# Side-chain substitutions in a nanobody designed against TusB

The target was the sulfur transfer complex subunit TusB from Gallibacterium: MFYTLSHHHYDPQQLQALIANIIEQDALLCWQDGVLLPIKYPTIFQPISHYYLLENDVVARDLLSYFSTQQTNFSLITLADLVKLTEEYHPQIGL

The starting binder was a nanobody (VHH) of 123 residues: QVQLVESGGGLVQAGGSLRLSCAASGRTFGLNNMGWFRQAPGKERESVAAIRVYIGKTHYADSVKGRFTISRDNSKNTVYLQMNSLKPEDTAVYYCAASERISDLEPEEYDYWGQGTQVTVSS

Computed backbone of the complex, before any changes:
Amino acid sequence: MFYTLSHHHYDPQQLQALIANIIEQDALLCWQDGVLLPIKYPTIFQPISHYYLLENDVVARDLLSYFSTQQTNFSLITLADLVKLTEEYHPQIGL
Amino acid sequence: QVQLVESGGGLVQAGGSLRLSCAASGRTFGLNNMGWFRQAPGKERESVAAIRVYIGKTHYADSVKGRFTISRDNSKNTVYLQMNSLKPEDTAVYYCAASERISDLEPEEYDYWGQGTQVTVSS
Repeated sequence: MFYTLSHHHYDPQQLQALIANIIEQDALLCWQDGVLLPIKYPTIFQPISHYYLLENDVVARDLLSYFSTQQTNFSLITLADLVKLTEEYHPQIGL
Repeated sequence: QVQLVESGGGLVQAGGSLRLSCAASGRTFGLNNMGWFRQAPGKERESVAAIRVYIGKTHYADSVKGRFTISRDNSKNTVYLQMNSLKPEDTAVYYCAASERISDLEPEEYDYWGQGTQVTVSS
């Protein structure tokens, strides 16, 4: 499955439950205001093996410097990369 | 900046094996792909193998499928190319490359390139 998080706030227990259920054949993207979630909930995002951030949304919020200094479990991707990921992981589930 | 350093090239007889290594250093956090490309004298650079460094997904050129294996270390900063059943047509300079993009075998999508390591397969 391909999970996308677009909001700056989710119930922390529901977010933690989602992340705990992510398996190797799943992918997680934070985009739009969702790029704020790893900053807001760092302990919830720590155990994920890997997740994605949309680069345009990170740059638009002036967060590139913050994320470039993190030694963390994420990749920055473009919209073109996102299209490729949606071909590899399905169905897409927007939250 | 990212720097790539290849090692493990050399001379080997046909049917033999070699293992290439590529170590990435610098700002590696943004890399999504690493791969191996090769160029024989008088020929265009061609794709060999690629790996999505965070998830381990691999792609191979048809000419090397079943003979070559790309892999990564635990840090995701080093990739390896195990080359088995080598043929004289595998003789080339082998280049490590890395990309910030999600890619597979398109060399134009790779941003960073190593200096290359010579592989020579004698008949």

## The site

Residues are numbered sequentially along each chain, without an antibody numbering scheme. The site on TusB included helical residues (Leu64, Phe67, Ser68, Asp81, Lys84, Leu85, Glu88), strand residues (Tyr52 and Phe74 through Ile77) and loop residues (His50, Thr72, Tyr89). All structures and binding outcomes here were computed, and none was measured.

At the start, the binder's CDR1 placed Phe29 against target Ser68, while Asn32 hydrogen-bonded to target Ser75 and the Leu76 backbone. In CDR2, Tyr54 lay against target His50, and Arg52 and Lys57 formed salt bridges with target Glu88. CDR3 reached the target through Arg101, Ile102 and Glu109, the last pairing with target Lys84.

Each trial made a substitution in the binder and compared the variant with the reference, meaning the best design up to that point.

## Trial 1: p.Ile102Thr

Introduced into the starting design, p.Ile102Thr produced a large loss in predicted binding. In CDR3, Ile102 had nestled against target Ile77, Asp81, Lys84 and Leu85, with its backbone hydrogen-bonded to Asp81 and Lys84. The variant could not be placed reliably, so its contacts were unknown. Threonine keeps isoleucine's branched shape but is smaller and carries a hydroxyl, which probably suited the nonpolar surface of Ile77 and Leu85 poorly.

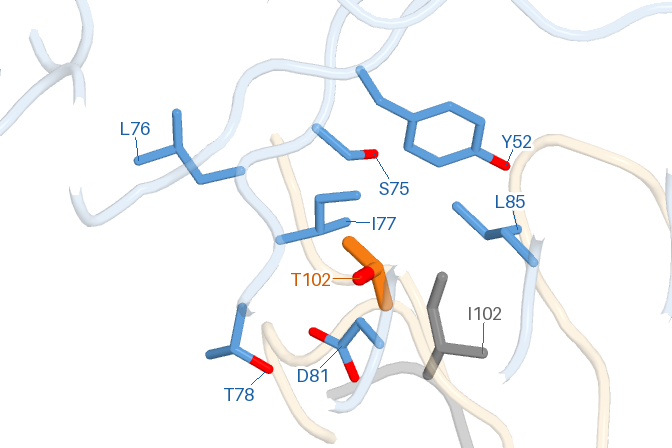
Binder p.Ile102Thr, laid onto the earlier pose near target Ile77, Asp81 and Leu85, with the old side chain gray, the new one orange and target residues blue. Each close-up shows one of several predicted models, with close polar atoms joined by dashes; the description keeps to bonds found in a majority of the models.

## Trial 2: p.Arg101Thr

Versus the reference, the p.Arg101Thr variant was predicted to be the weaker binder. Arg101, also in CDR3, had formed salt bridges with target Glu55 and Asp81 and rested against Thr78. Again the variant had no dependable pose. A short, neutral side chain presumably could not complement this acidic part of the target.

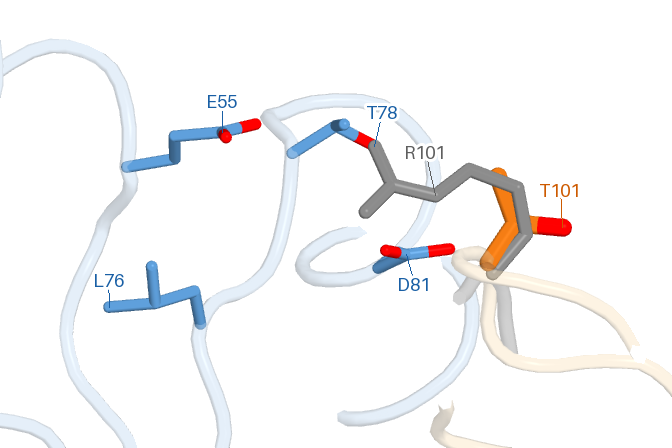
Binder p.Arg101Thr near target Glu55, Thr78 and Asp81.

## Trial 3: p.Tyr54His

The prediction for p.Tyr54His was a better binder, and the variant became the reference. Tyr54 in CDR2 had lain against target His50, whereas His54 met both His50 and Ser75. The smaller, polar ring may have fitted this spot more comfortably. The gain came even though binder Arg101 lost its salt bridges to target Glu55 and Asp81, so those particular pairings appeared dispensable.

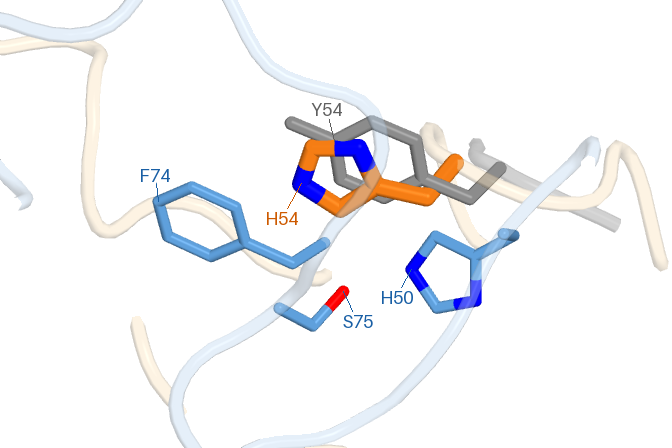
Binder p.Tyr54His near target His50, Phe74 and Ser75.

## Trial 4: p.Phe29Asp

The calculations indicated that p.Phe29Asp disfavored complex formation. In the new reference, Phe29 of CDR1 sat against target Phe67, Ser68, Phe74 and Leu76, a largely hydrophobic patch. Asp29 only grazed target Gln70. Binder Asn32 also lost its hydrogen bond to the target's Leu76 backbone, and binder Ile55 left target His50, although binder Arg101 regained its salt bridge to target Asp81. A carboxylate is costly to strip of water and was probably a poor replacement for a ring on this surface.

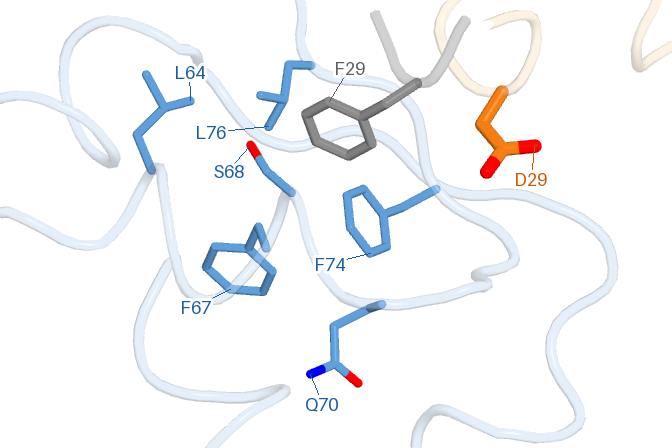
Binder p.Phe29Asp near target Phe67, Ser68, Gln70, Phe74 and Leu76.

## Trial 5: p.Arg101Lys

Placed in the reference, p.Arg101Lys produced no net change in predicted binding and was not kept. By now Arg101 only brushed target Asp81, and Lys101 did the same. Elsewhere, binder Phe29 reached target Leu64, and binder Lys76 hydrogen-bonded to the backbone of target Thr72. Together with the threonine result, this suggested that length or positive charge mattered more than arginine itself, though those trials used different references.

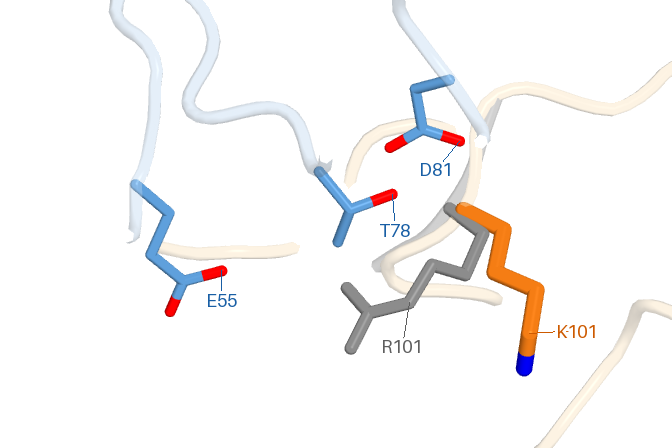
Binder p.Arg101Lys near target Glu55, Thr78 and Asp81.

## Trial 6: p.Phe29Lys

The p.Phe29Lys variant was expected to bind more weakly than the reference. Lys29 rested against target Thr72 instead of the patch that phenylalanine had covered, and binder Asn32 again lost its bond to the target's Leu76 backbone. With both charges faring poorly, the likely cause was the missing hydrophobic ring.

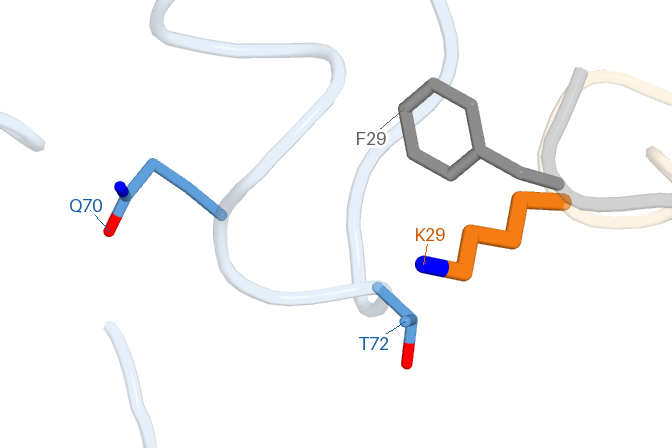
Binder p.Phe29Lys near target Gln70 and Thr72, with the old binder laid onto the new pose.

## Trial 7: p.Phe29Ala

For p.Phe29Ala, the modelled outcome was a worse binder. Ala29 made no lasting contact with the target, and the bond from binder Asn32 to the target's Leu76 backbone disappeared once more. Binder Arg101 settled against target Asp81 and formed a salt bridge, without making up the difference. Since alanine adds no charge, removing the ring seemed sufficient to do harm, perhaps partly because Phe29 held CDR1 in position for Asn32.

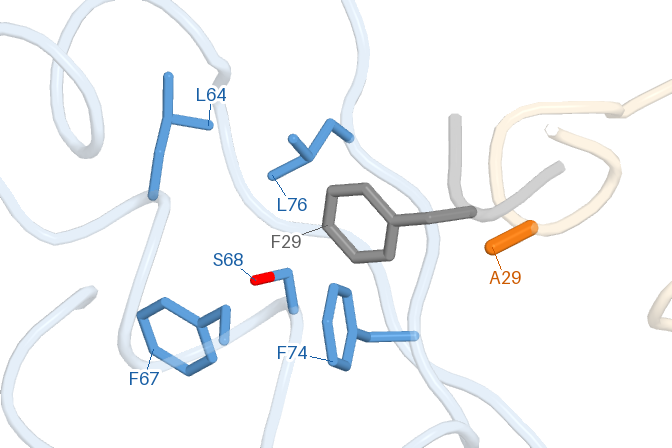
Binder p.Phe29Ala near target Phe67, Ser68, Phe74 and Leu76.

## Trial 8: p.Asn32Asp

By calculation, p.Asn32Asp made complex formation less favorable. Asn32 in CDR1 had hydrogen-bonded to target Ser75 and the Leu76 backbone, but Asp32 merely skimmed Ser75. Binder Arg52 gained a hydrogen bond to target Tyr52, and binder Lys57 leaned on target Glu88, yet these did not compensate. Aspartate has nearly the shape of asparagine but exchanges a hydrogen-bond donor for a negative charge, so the amide itself probably mattered.

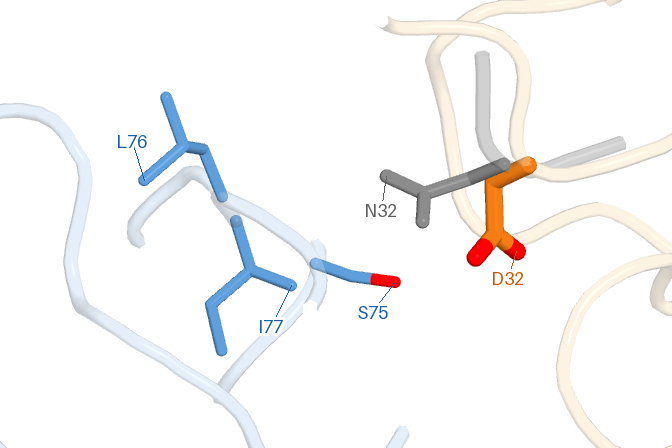
Binder p.Asn32Asp near target Ser75, Leu76 and Ile77.

## Trial 9: p.Phe29Leu

Introduced into the reference, p.Phe29Leu lowered predicted binding. Leu29 kept contact with target Ser68, Phe74 and Leu76 but did not reach Phe67. Binder Asn32 retained its backbone partner, and binder Lys76 gained a hydrogen bond to the backbone of target Thr72. Hydrophobicity alone therefore seemed insufficient, and the patch probably favored the breadth of an aromatic ring.

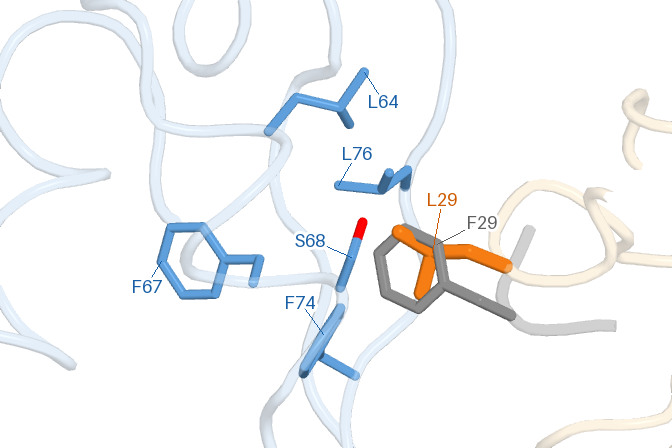
Binder p.Phe29Leu near target Phe67, Ser68, Phe74 and Leu76.

## Trial 10: p.Arg52Phe

Against the reference, the p.Arg52Phe variant was the weaker binder in the prediction. Arg52 in CDR2 had formed a salt bridge with target Glu88, and Phe52 could only lie against that residue. The pose shifted: binder Phe29 left target Ser68 and picked up Thr72 and Asn73, while binder Ile55 moved from target His50 to Tyr52. The charge pair may have helped hold the nanobody's orientation.

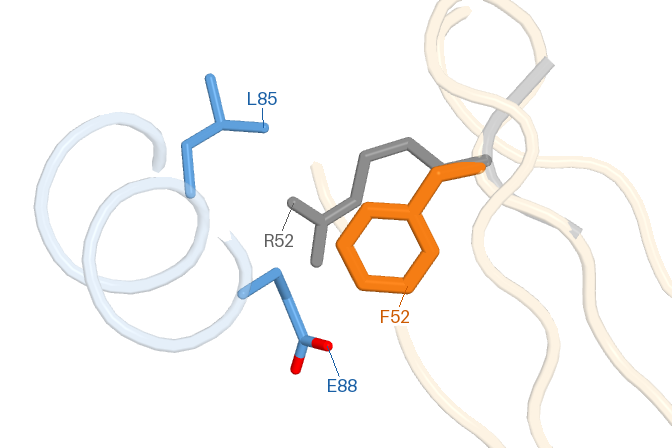
Binder p.Arg52Phe near target Leu85 and Glu88, with the old binder laid onto the new pose.

## Trial 11: p.His54Arg

The p.His54Arg substitution was predicted to be about neutral, and His54 was retained. Arg54 lay against target His50 and hydrogen-bonded to it, but gave up Ser75. In the shifted pose, binder Phe29 exchanged target Ser68 for Asn73 and made a backbone hydrogen bond to Ser75. Binder Ile55 moved from target His50 to Glu88, and binder Asn32 lost its bond to the target's Leu76 backbone. These gains and losses apparently balanced.

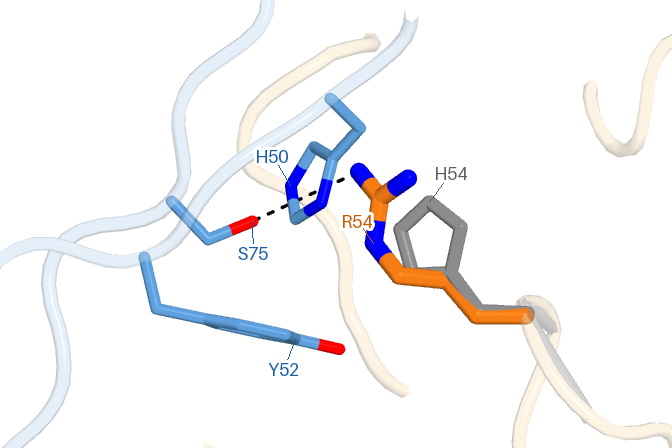
Binder p.His54Arg near target His50, Tyr52 and Ser75, with the old binder laid onto the new pose.

## Trial 12: p.Arg52Ser

The calculations showed p.Arg52Ser working against complex formation. The salt bridge to target Glu88 vanished, and Ser52 found no stable partner. As the pose shifted, binder His54 hydrogen-bonded to target His50, and binder Ile55 left His50 for target Leu85 and Glu88. Both a bulky and a small neutral replacement had now moved the binder and fared worse, pointing to the lost charge pair as the shared cause.

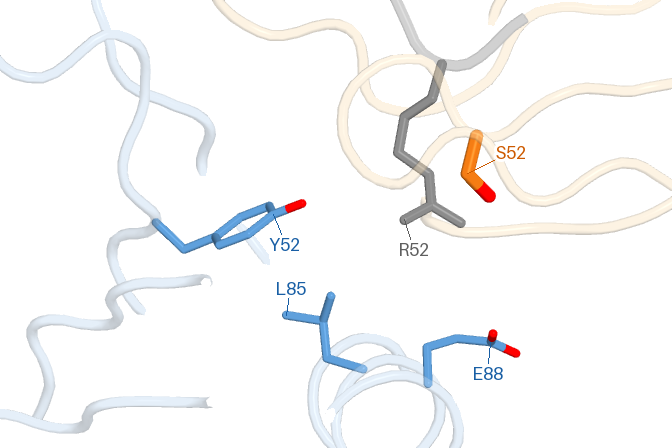
Binder p.Arg52Ser near target Tyr52, Leu85 and Glu88.

## Trial 13: p.Asn33Ser

Added to the reference, p.Asn33Ser produced a gain in predicted binding and was carried forward alongside His54. Neither Asn33 nor Ser33 in CDR1 held a contact with the target. The only new features were like-charge approaches, binder Arg52 near target Lys84 and binder Asp104 near target Glu88, which would ordinarily be unfavorable. The contacts did not explain the gain, although an indirect effect on loop shape was possible.

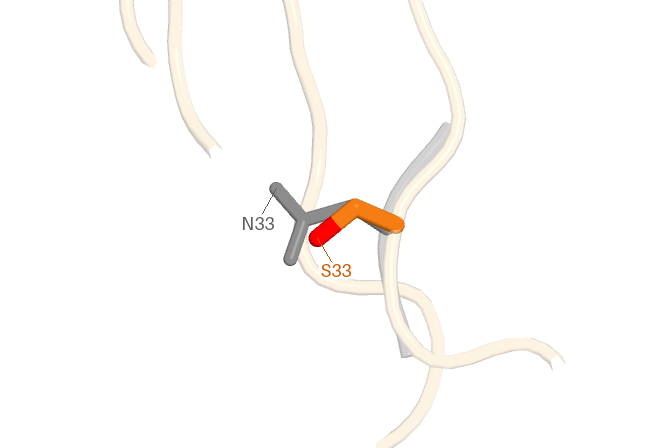
Binder p.Asn33Ser, with no target residue close enough to be drawn.

## Trial 14: p.Glu100Arg

Versus that reference, the p.Glu100Arg variant was predicted to be the stronger binder, and it became the reference in turn. Glu100 and Arg100 in CDR3 both made only glancing contact with target Leu76 and Asp81, so no new contact accounted for the result. Reversing the charge near acidic Asp81 may have replaced repulsion with attraction, which can act over a distance without a salt bridge.

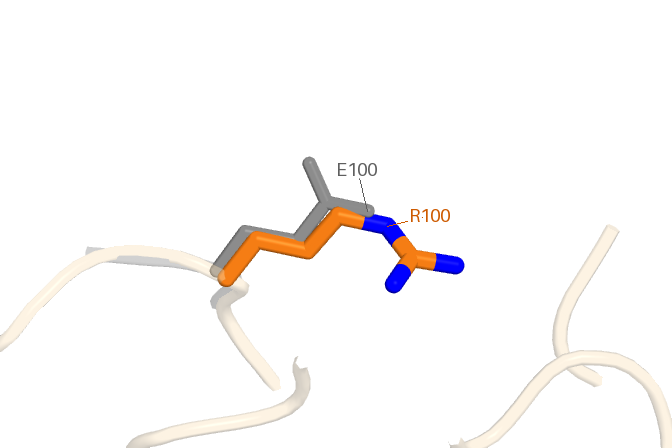
Binder p.Glu100Arg, with no target residue close enough to be drawn.

## Trial 15: p.Asn32Ser

The prediction for p.Asn32Ser was a much worse binder. Asn32 in the reference still hydrogen-bonded to the target's Leu76 backbone, whereas Ser32 hardly reached that residue. Binder Ile102 also lost contact with target Ile77. Serine can form hydrogen bonds, but it was probably too short to make this one.

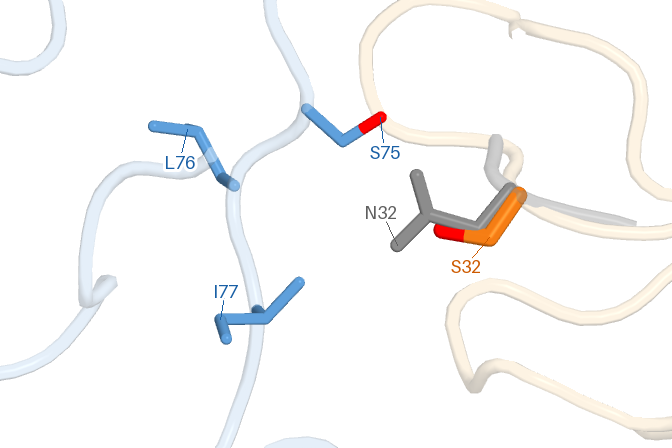
Binder p.Asn32Ser near target Ser75, Leu76 and Ile77.

## Trial 16: p.Asn32Arg

The calculations indicated that p.Asn32Arg strongly disfavored complex formation. In place of the complex in which Asn32 bonded to the target's Leu76 backbone, no trustworthy pose emerged. Arginine offers hydrogen-bond donors but may have been too long to present them here. Taken with aspartate and serine, this suggested that the position needed both the reach and the chemistry of asparagine.

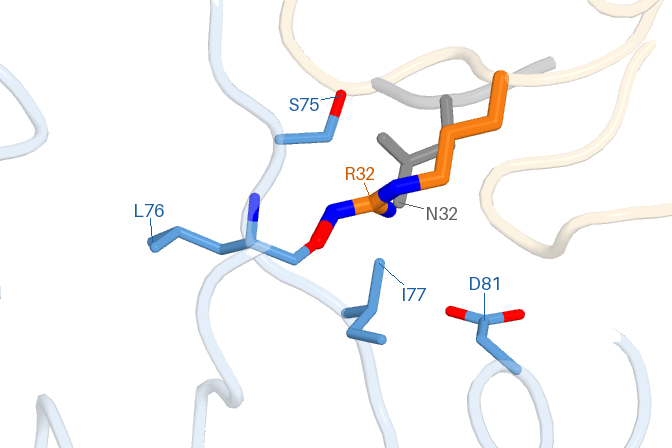
Binder p.Asn32Arg near target Ser75, Leu76, Ile77 and Asp81.

## The final design

The best design carried p.Asn33Ser + p.Tyr54His + p.Glu100Arg: QVQLVESGGGLVQAGGSLRLSCAASGRTFGLNSMGWFRQAPGKERESVAAIRVHIGKTHYADSVKGRFTISRDNSKNTVYLQMNSLKPEDTAVYYCAASRRISDLEPEEYDYWGQGTQVTVSS

It was predicted to bind far better than the starting nanobody, and its interface was modelled with confidence.

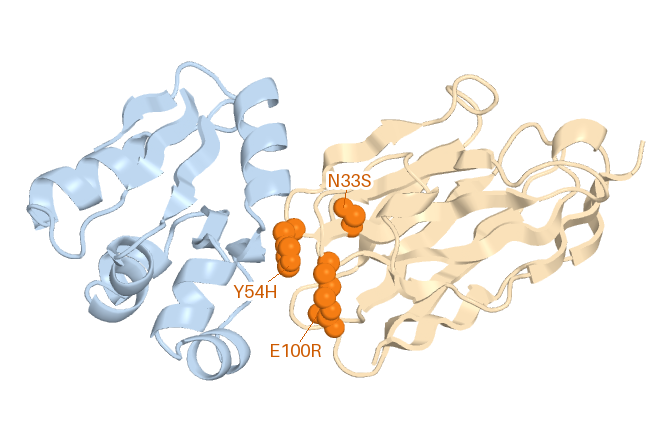
The final complex, with the target pale blue, the binder pale orange and the side chains that differ from the start as orange spheres.

## What the predictions favored against TusB

The predictions favored hydrophobic anchors in CDR1 and CDR3. Binder position 29 called for an aromatic ring against target Phe67, Ser68, Phe74 and Leu76, with phenylalanine preferred even to leucine. Position 102 suited isoleucine, which in the final design contacted target Tyr52, Ile77, Asp81 and Leu85 while its backbone bonded to Asp81 and Lys84. The most exacting polar contact appeared to be that of binder Asn32 with the target's Leu76 backbone.

In CDR2, the models favored Arg52 paired with target Glu88, accompanied by the untested Lys57. Beside target His50, histidine was preferred to tyrosine at binder position 54, and arginine did about as well as histidine. Near target Asp81, positive charge was favored, with arginine at binder position 100 and arginine or lysine at 101. Serine was preferred to asparagine at 33, for reasons the contacts left open.

The changes to avoid, according to these predictions, were charged or smaller side chains at binder position 29, threonine at 101 or 102, neutral replacements for Arg52, and substitutions that shortened, lengthened or charged Asn32.